# Designing a minibinder for a DsbC/G N-terminal domain protein

The target is a bacterial disulphide bond isomerase DsbC/G N-terminal domain-containing protein.

Target sequence: MTKKYLAMLVFVLLAGCSSAPSKEQVKESMKKLIPVDFQVVDVRAVSQVPGLVEVVIKAGNQPMVIYMDKKAKYVLSGSLMEVDTKKNLTRETVTKYQTK

Starting binder sequence: SREFNREIIRKIDEEIRKVAALIKRLGGLVPELAREFEEAKAEYKRILALLEIEDVSPELLFAMGIFVELRKELERIERERKRREGN

Modelled complex:
Amino acid sequence: MTKKYLAMLVFVLLAGCSSAPSKEQVKESMKKLIPVDFQVVDVRAVSQVPGLVEVVIKAGNQPMVIYMDKKAKYVLSGSLMEVDTKKNLTRETVTKYQTK
Amino acid sequence: SREFNREIIRKIDEEIRKVAALIKRLGGLVPELAREFEEAKAEYKRILALLEIEDVSPELLFAMGIFVELRKELERIERERKRREGN
């Protein structure tokens, strides 16, 4: 294997280590779209869907889930469903962050 | 929750009233923003039609943001108009 291919392999591995934006990066992006006070509670890569980032925010003590790309440049709202089980993964995340 | 959604809807309706008043006062000077306002109202109505009463909806927050930004831009335009006319 040439040095060129080895260098490319190492670069790809290092680039893959950062698969989610920081909470601060998400907050700055979402401030442009959300006109009320909110908190970024969690940011994590969705292991089942490469490149998809799940974000949990709270506004008025209400947890909400949005999806973003790794650079926090685009936002998607909706439900992530696992087709075979019909599990609503988005609803499961919201429930996990509910305050009783 | 139902109460949270109701509060956000009230805030959106207030922003809509403010934007409508600004467009009226500017009297045809802002045709593109007037078109954007009508499009945003149509999307807001679609969101309301799909909203389940118990669910919290990020789409409501995004819709509110659009009307807030329209209001801010129209206020900026109105200030510039008054400055030029008053000076």

All structures and outcomes here are predictions from a structural model, plausible but not verified by experiment.

## Step 1: E59Y, L61I and V68E

On the binder's third helix, E59 hydrogen-bonds to target S77, L61 rests against target I34 and M64, and V68 grazes target P35. What happens when E59Y, L61I and V68E are made together?

Prediction: The effect is strongly negative, and the starting sequence remains the working design. The variant cannot be placed reliably on the target. Reshaping the hydrophobic contact at 61 may contribute, but the mutations cannot be judged separately.

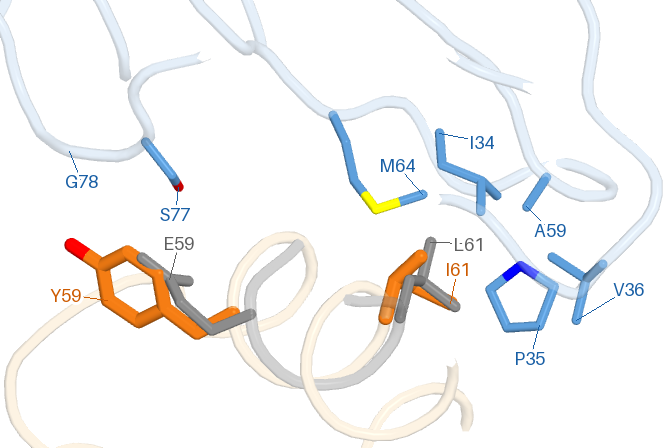
L61I and E59Y near target I34, M64 and S77, with old side chains gray, new ones orange and target residues blue. Throughout, dashed lines are the polar contacts of just the one model drawn; only those that persist from model to model count as bonds in the text.

## Step 2: G65W

Binder G65 has no side chain and only brushes target L33 and P35. How does the design fare with the large ring of G65W?

Prediction: It is inferior by the score, with no dependable binding arrangement. Tryptophan may be too bulky where the helix passes this close to the target.

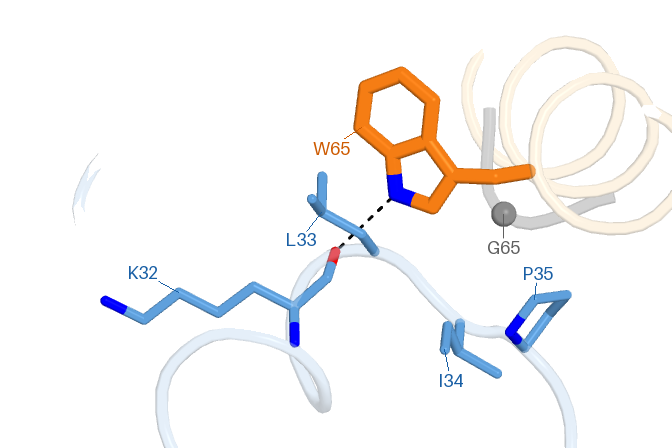
G65W beside target K32, L33, I34 and P35.

## Step 3: D55S

Binder D55 sits in a loop and makes no lasting contact with the target. What does D55S do?

Prediction: The effect is large and negative, and the binder's placement becomes uncertain. The contacts do not explain this, though aspartate might help shape the loop leading into the third helix.

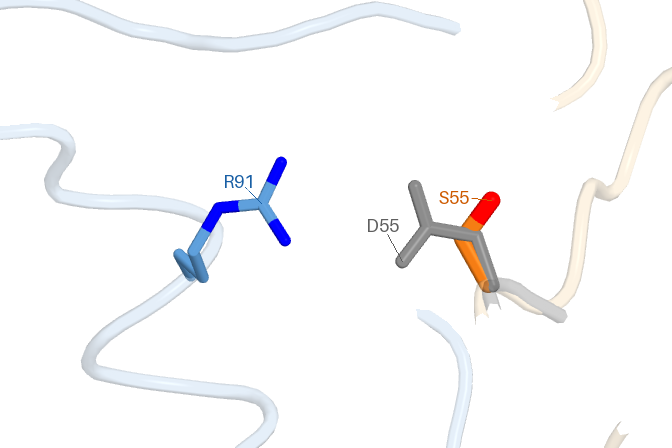
D55S with target R91.

## Step 4: F62W

F62, on the binder's third helix, nestles among the hydrophobic target residues M30, L33, I34 and V75. How does this patch respond to F62W?

Prediction: Tryptophan is inferior by the score, and no clear complex emerges. The patch probably accommodates a single ring more readily than the wider indole with its polar NH.

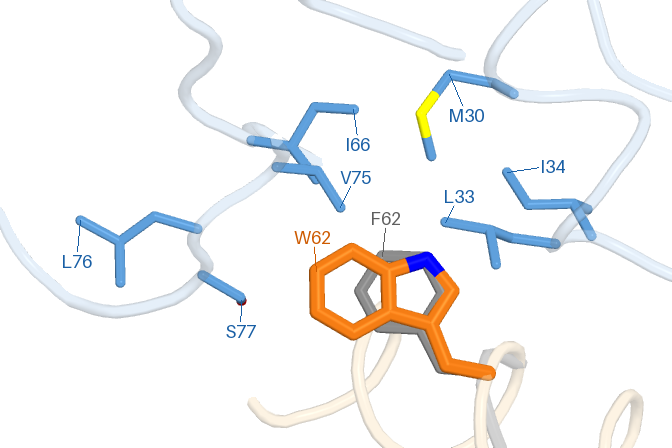
F62W among target M30, L33, I34, I66 and V75.

## Step 5: F4Q

F4, on the binder's first helix, lies against target A59, Q62 and M64. What follows when F4Q trades the ring for an amide?

Prediction: The effect is negative. Q4 hydrogen-bonds to the backbone of target A59 and still touches Q62, but no longer packs against target A59 or M64. The new bond apparently does not repay the lost nonpolar contact.

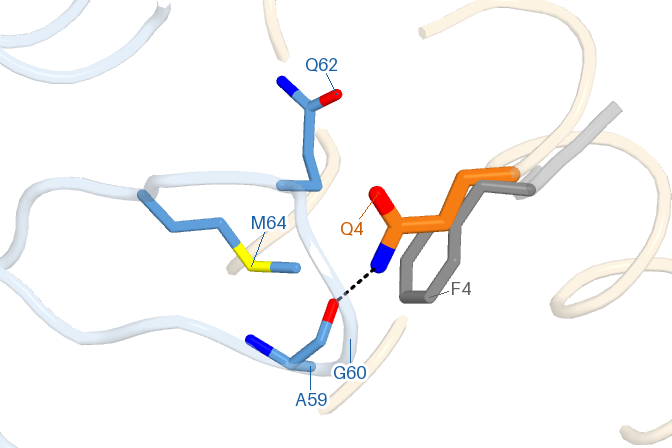
F4Q next to target A59, Q62 and M64.

## Step 6: S1N, F4L and D55P

The backbone of binder S1 hydrogen-bonds to target Q62, F4 covers target A59, Q62 and M64, and binder D55 has no regular partner. What comes of combining S1N, F4L and D55P?

Prediction: The combination is far inferior by the score and has no well-defined position on the target. A smaller side chain at 4 or the changed loop could be responsible. Losing D55 alone is already costly in step 3.

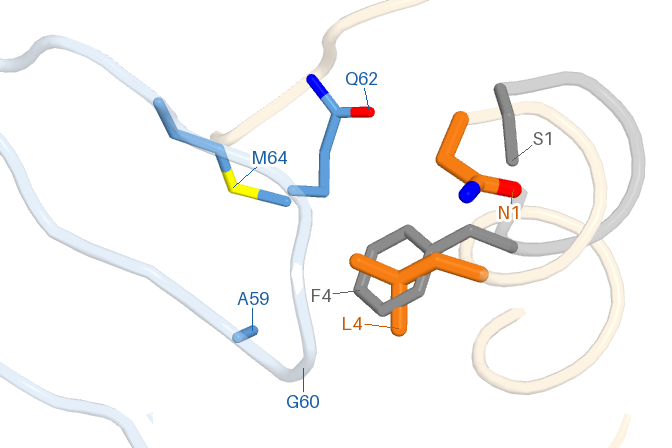
F4L and S1N near target A59, Q62 and M64.

## Step 7: E59K

Binder E59 both leans on and hydrogen-bonds to S77, in a target strand. What is the effect of reversing its charge with E59K?

Prediction: The effect is positive, and E59K enters the working design. K59 hydrogen-bonds to the backbone of target S77. Lysine can donate to a backbone carbonyl, which a charged glutamate cannot, although simply removing the negative charge may be what helps.

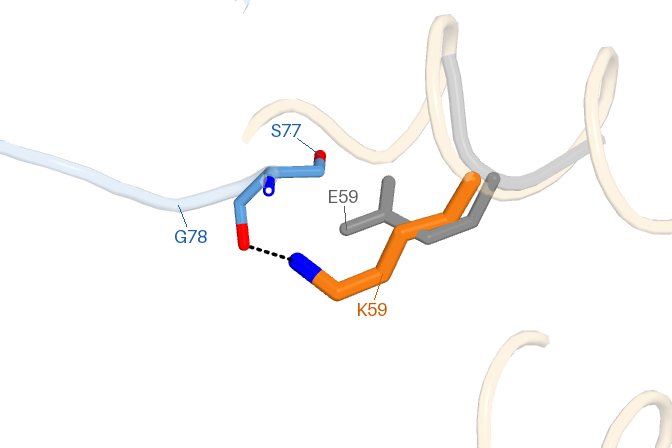
E59K beside target S77 and G78.

## Step 8: E54V, S57P and G65N

Binder loop residue E54 has no persistent target contact. S57, early in the third helix, touches target M64, and G65 skims target L33 and P35. Where do E54V, S57P and G65N lead?

Prediction: The variant is far inferior to the working design by the score. Its binding geometry is unresolved, so no new contacts show which mutation matters.

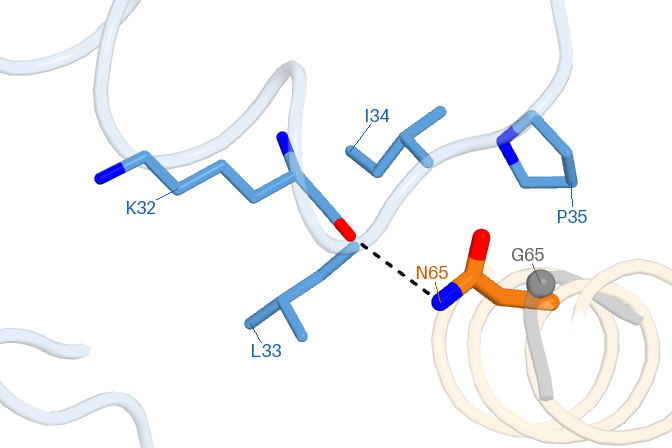
G65N facing target K32, L33, I34 and P35.

## Step 9: K59H

Binder K59 reaches the backbone of target S77 with a hydrogen bond. How does K59H compare?

Prediction: The effect is negative, so lysine stays. H59 hydrogen-bonds to target S77 and rests against it, much as glutamate does, while binder F62 loses a contact with target I66. A bond to this serine seems insufficient to make a residue favorable here.

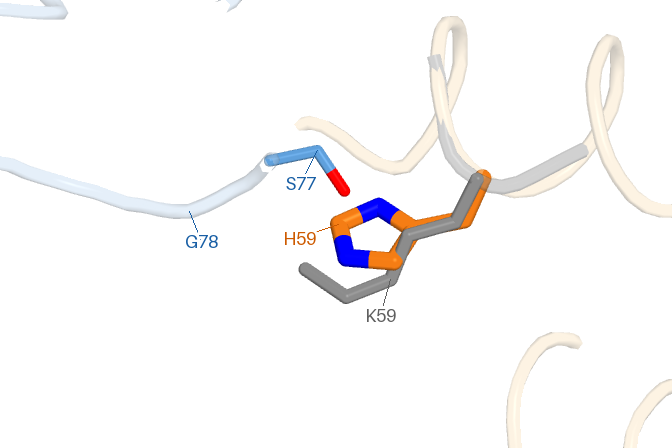
K59H beside target S77 and G78.

## Step 10: E54V, G65N and I66A

Neither E54 nor I66 of the binder steadily engages the target, and G65 only just meets target L33 and P35. What do E54V, G65N and I66A produce?

Prediction: Their joint effect is strongly negative, with no trustworthy model of the complex. E54V and G65N also appear in step 8, but neither step isolates them, and I66A might disturb the binder's own packing.

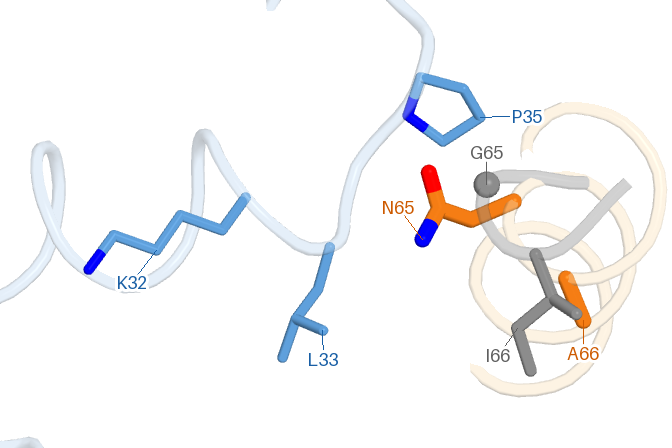
Binder G65N and I66A with target K32, L33 and P35.

## Step 11: S1A, F4W and L61K

Binder S1 hydrogen-bonds to target Q62, F4 contacts target A59, Q62 and M64, and L61 sits against target I34 and M64. How do S1A, F4W and L61K change things?

Prediction: By the score, the result is far inferior, and its placement is unreliable. A charged lysine against hydrophobic residues is a plausible cause, though the larger ring at 4 and the lost hydroxyl at 1 may also count.

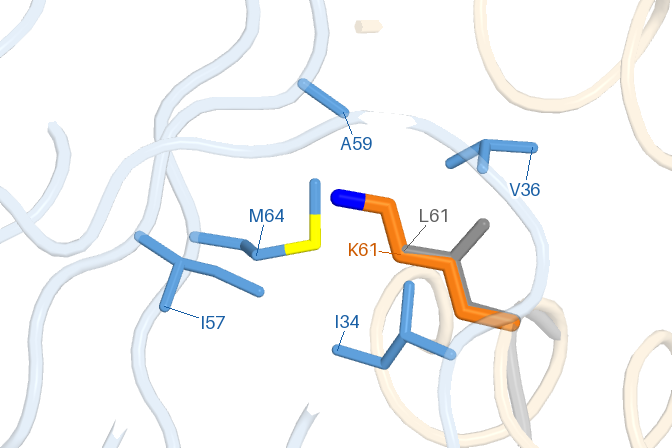
L61K, overlaid on the earlier design's pose, near target I34, V36 and M64.

## Step 12: S57M, L61R and M64I

Binder S57 touches target M64, and L61 touches target I34 and M64. The binder's own M64 lies on target loop residues P35 and V36. What results from S57M, L61R and M64I?

Prediction: A large negative effect follows, and the binder finds no definite position. Charge at 61 is again a suspect, but the branched isoleucine might also fit the target loop less well than flexible methionine.

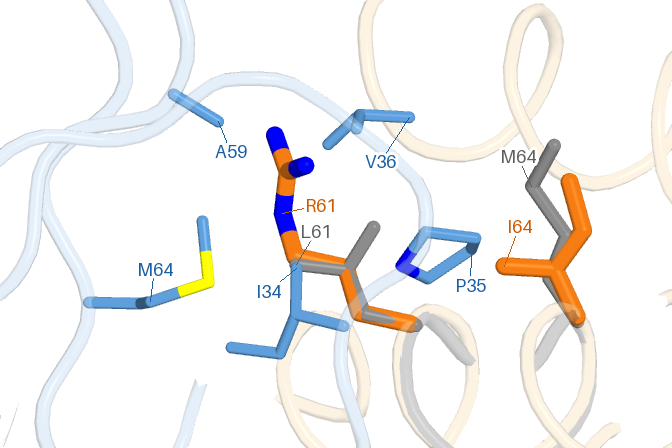
Binder L61R and M64I, superimposed on the earlier design's pose, near target I34, P35, V36 and M64.

## Step 13: F4I, P58V and V68G

Binder F4 meets target A59, Q62 and M64, P58 presses against target M64 and I66, and V68 lightly touches target P35. What happens with F4I, P58V and V68G?

Prediction: This set is far inferior by the score, with no convincing bound arrangement. Losing the ring at 4 may reduce packing, and glycine may loosen the third helix. The part played by P58V is unknown.

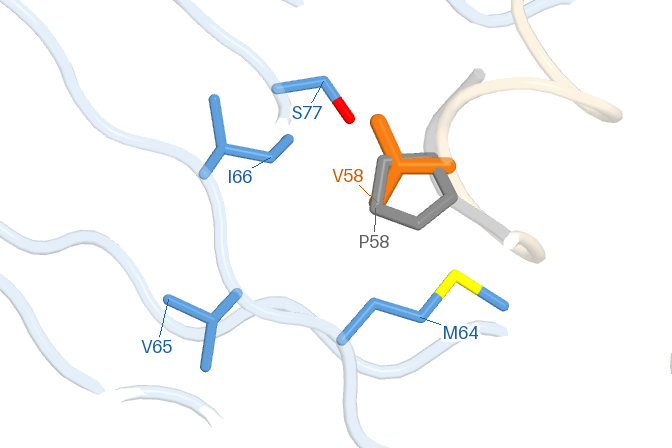
P58V near target M64, V65, I66 and S77.

## Step 14: F62D

In the working design, binder F62 contacts target M30, L33, I34, I66 and V75. What does F62D do at this site?

Prediction: The effect is strongly negative, and the complex can no longer be modelled with confidence. Aspartate probably leaves the patch unfilled while bringing a charge into nonpolar surroundings. Together with F62W, this suggests that both size and hydrophobicity matter.

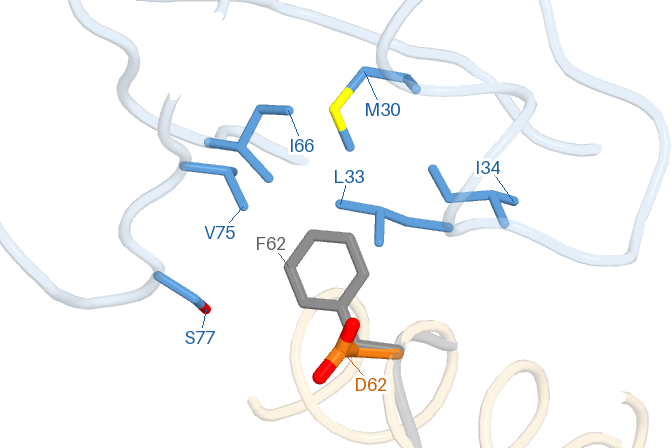
F62D, laid over the earlier design's pose, among target M30, L33, I34, I66 and V75.

## Step 15: S57A

Binder S57 lies against target M64. What happens when S57A removes its hydroxyl?

Prediction: The effect is about neutral, and the working design keeps serine. A57 also touches target M64, so the hydroxyl appears to add little.

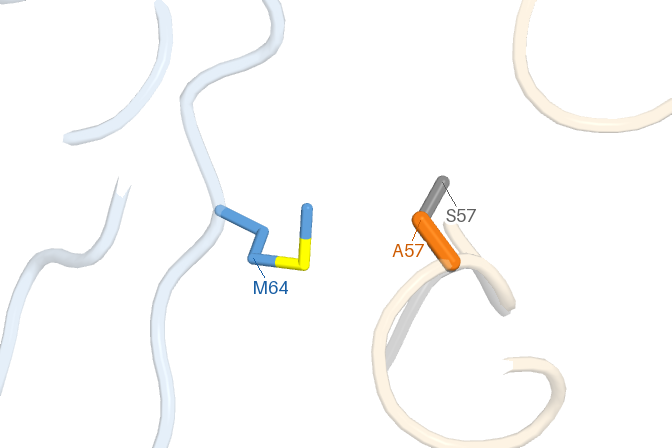
S57A against target M64.

## Step 16: S57P, P58I and G65N

Binder S57 contacts target M64, P58 contacts target M64 and I66, and G65 brushes target L33 and P35. How do S57P, P58I and G65N fare together?

Prediction: The variant is superior by the score, and all three mutations join the working design. P57 reaches target Q62 as well as M64, and I58 keeps target M64 and I66. N65 hydrogen-bonds to the backbone of target K32 and settles against L33 and P35. Elsewhere, binder L61 gains target V36, F62 loses target I34 and I66, and K59 loses its bond to the target S77 backbone.

Proline often suits the start of a helix, and asparagine may satisfy an exposed carbonyl at the end of the target's helix, but no single mutation can take the credit. Step 8 also contains S57P and G65N, so the accompanying mutations evidently matter.

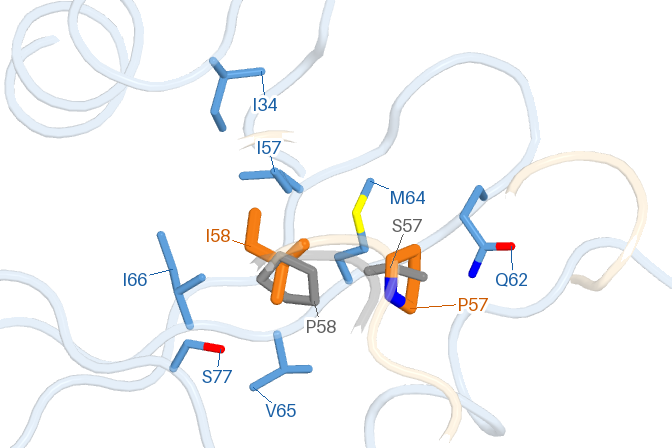
P58I and S57P near target Q62, M64 and I66.

## Step 17: E54V

In the updated working design, binder E54 hydrogen-bonds to target loop residue S79. What does E54V do alone?

Prediction: The effect is negative, and glutamate is retained. V54 has no stable target contact, and binder K59 loses the hydrogen bond it now makes to target S77. These lost polar contacts may explain the result. E54V might also contribute in steps 8 and 10, although E54 has no steady bond to lose there.

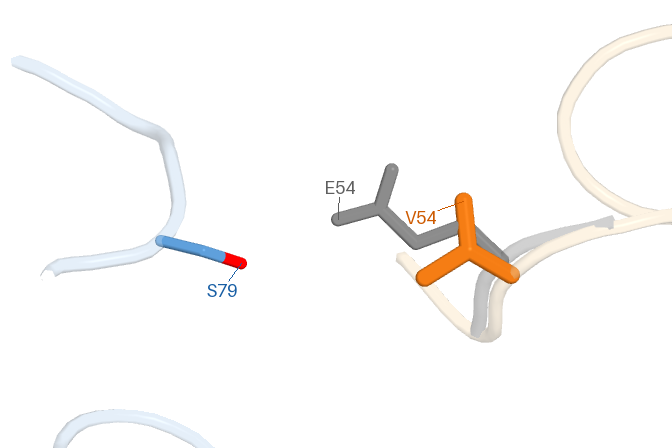
E54V with target S79.

## Step 18: K59L

Binder K59 hydrogen-bonds to target S77. What is the outcome of K59L, which makes the side chain nonpolar?

Prediction: The effect is positive, and K59L is carried forward. L59 only grazes target S77, so the contacts do not explain the gain. Leucine may stabilize the helix or cost less to shield from water. Either way, a hydrogen bond from this position appears dispensable.

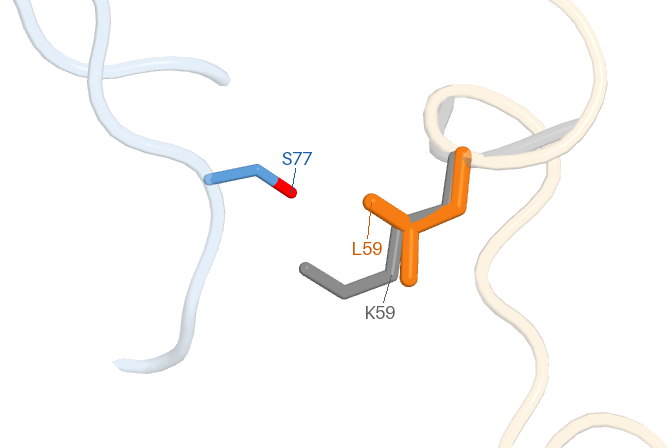
K59L beside target S77.

## The final design

The best design overall carries S57P, P58I, E59L and G65N relative to the start. It is far superior to the starting design by the score, and its interface is predicted with confidence.

Final binder sequence: SREFNREIIRKIDEEIRKVAALIKRLGGLVPELAREFEEAKAEYKRILALLEIEDVPILLLFAMNIFVELRKELERIERERKRREGN

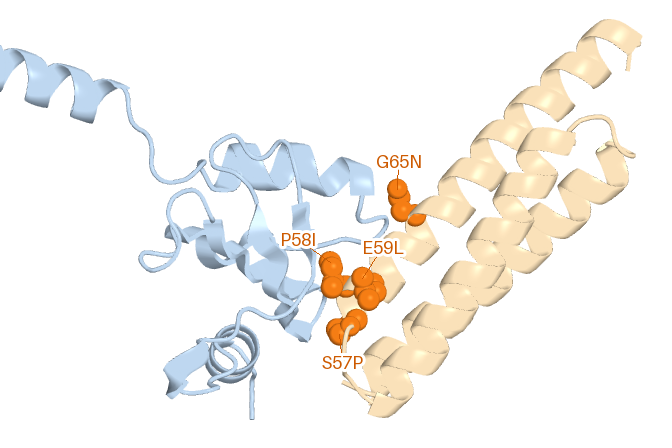
The whole final complex, with the target pale blue, the binder pale orange and side chains that differ from the start as orange spheres.

## What this target wants from a binder

The predictions favor a mostly hydrophobic face on the binder's third helix. Phenylalanine at 62 covers target M30, L33 and V75, leucine at 61 meets target V36 and M64, and methionine at 64 lies on target P35 and V36. Proline at 57 and isoleucine at 58 extend this face over target Q62, M64 and I66. From the first helix, phenylalanine at 4 adds contact with target A59, Q62 and M64.

The favored design supplements this packing with hydrogen bonds from binder N65 to the target K32 backbone and from the binder S1 backbone to target Q62. At binder position 59, leucine is preferred to lysine, and lysine to glutamate or histidine. Binder E54 and D55 are best kept, even though neither is a steady part of the final interface.

The predictions disfavor tryptophan or aspartate at binder position 62, tryptophan at 65 and glutamine at 4. Positive charge at 61 also looks risky, though that evidence comes only from combined mutations.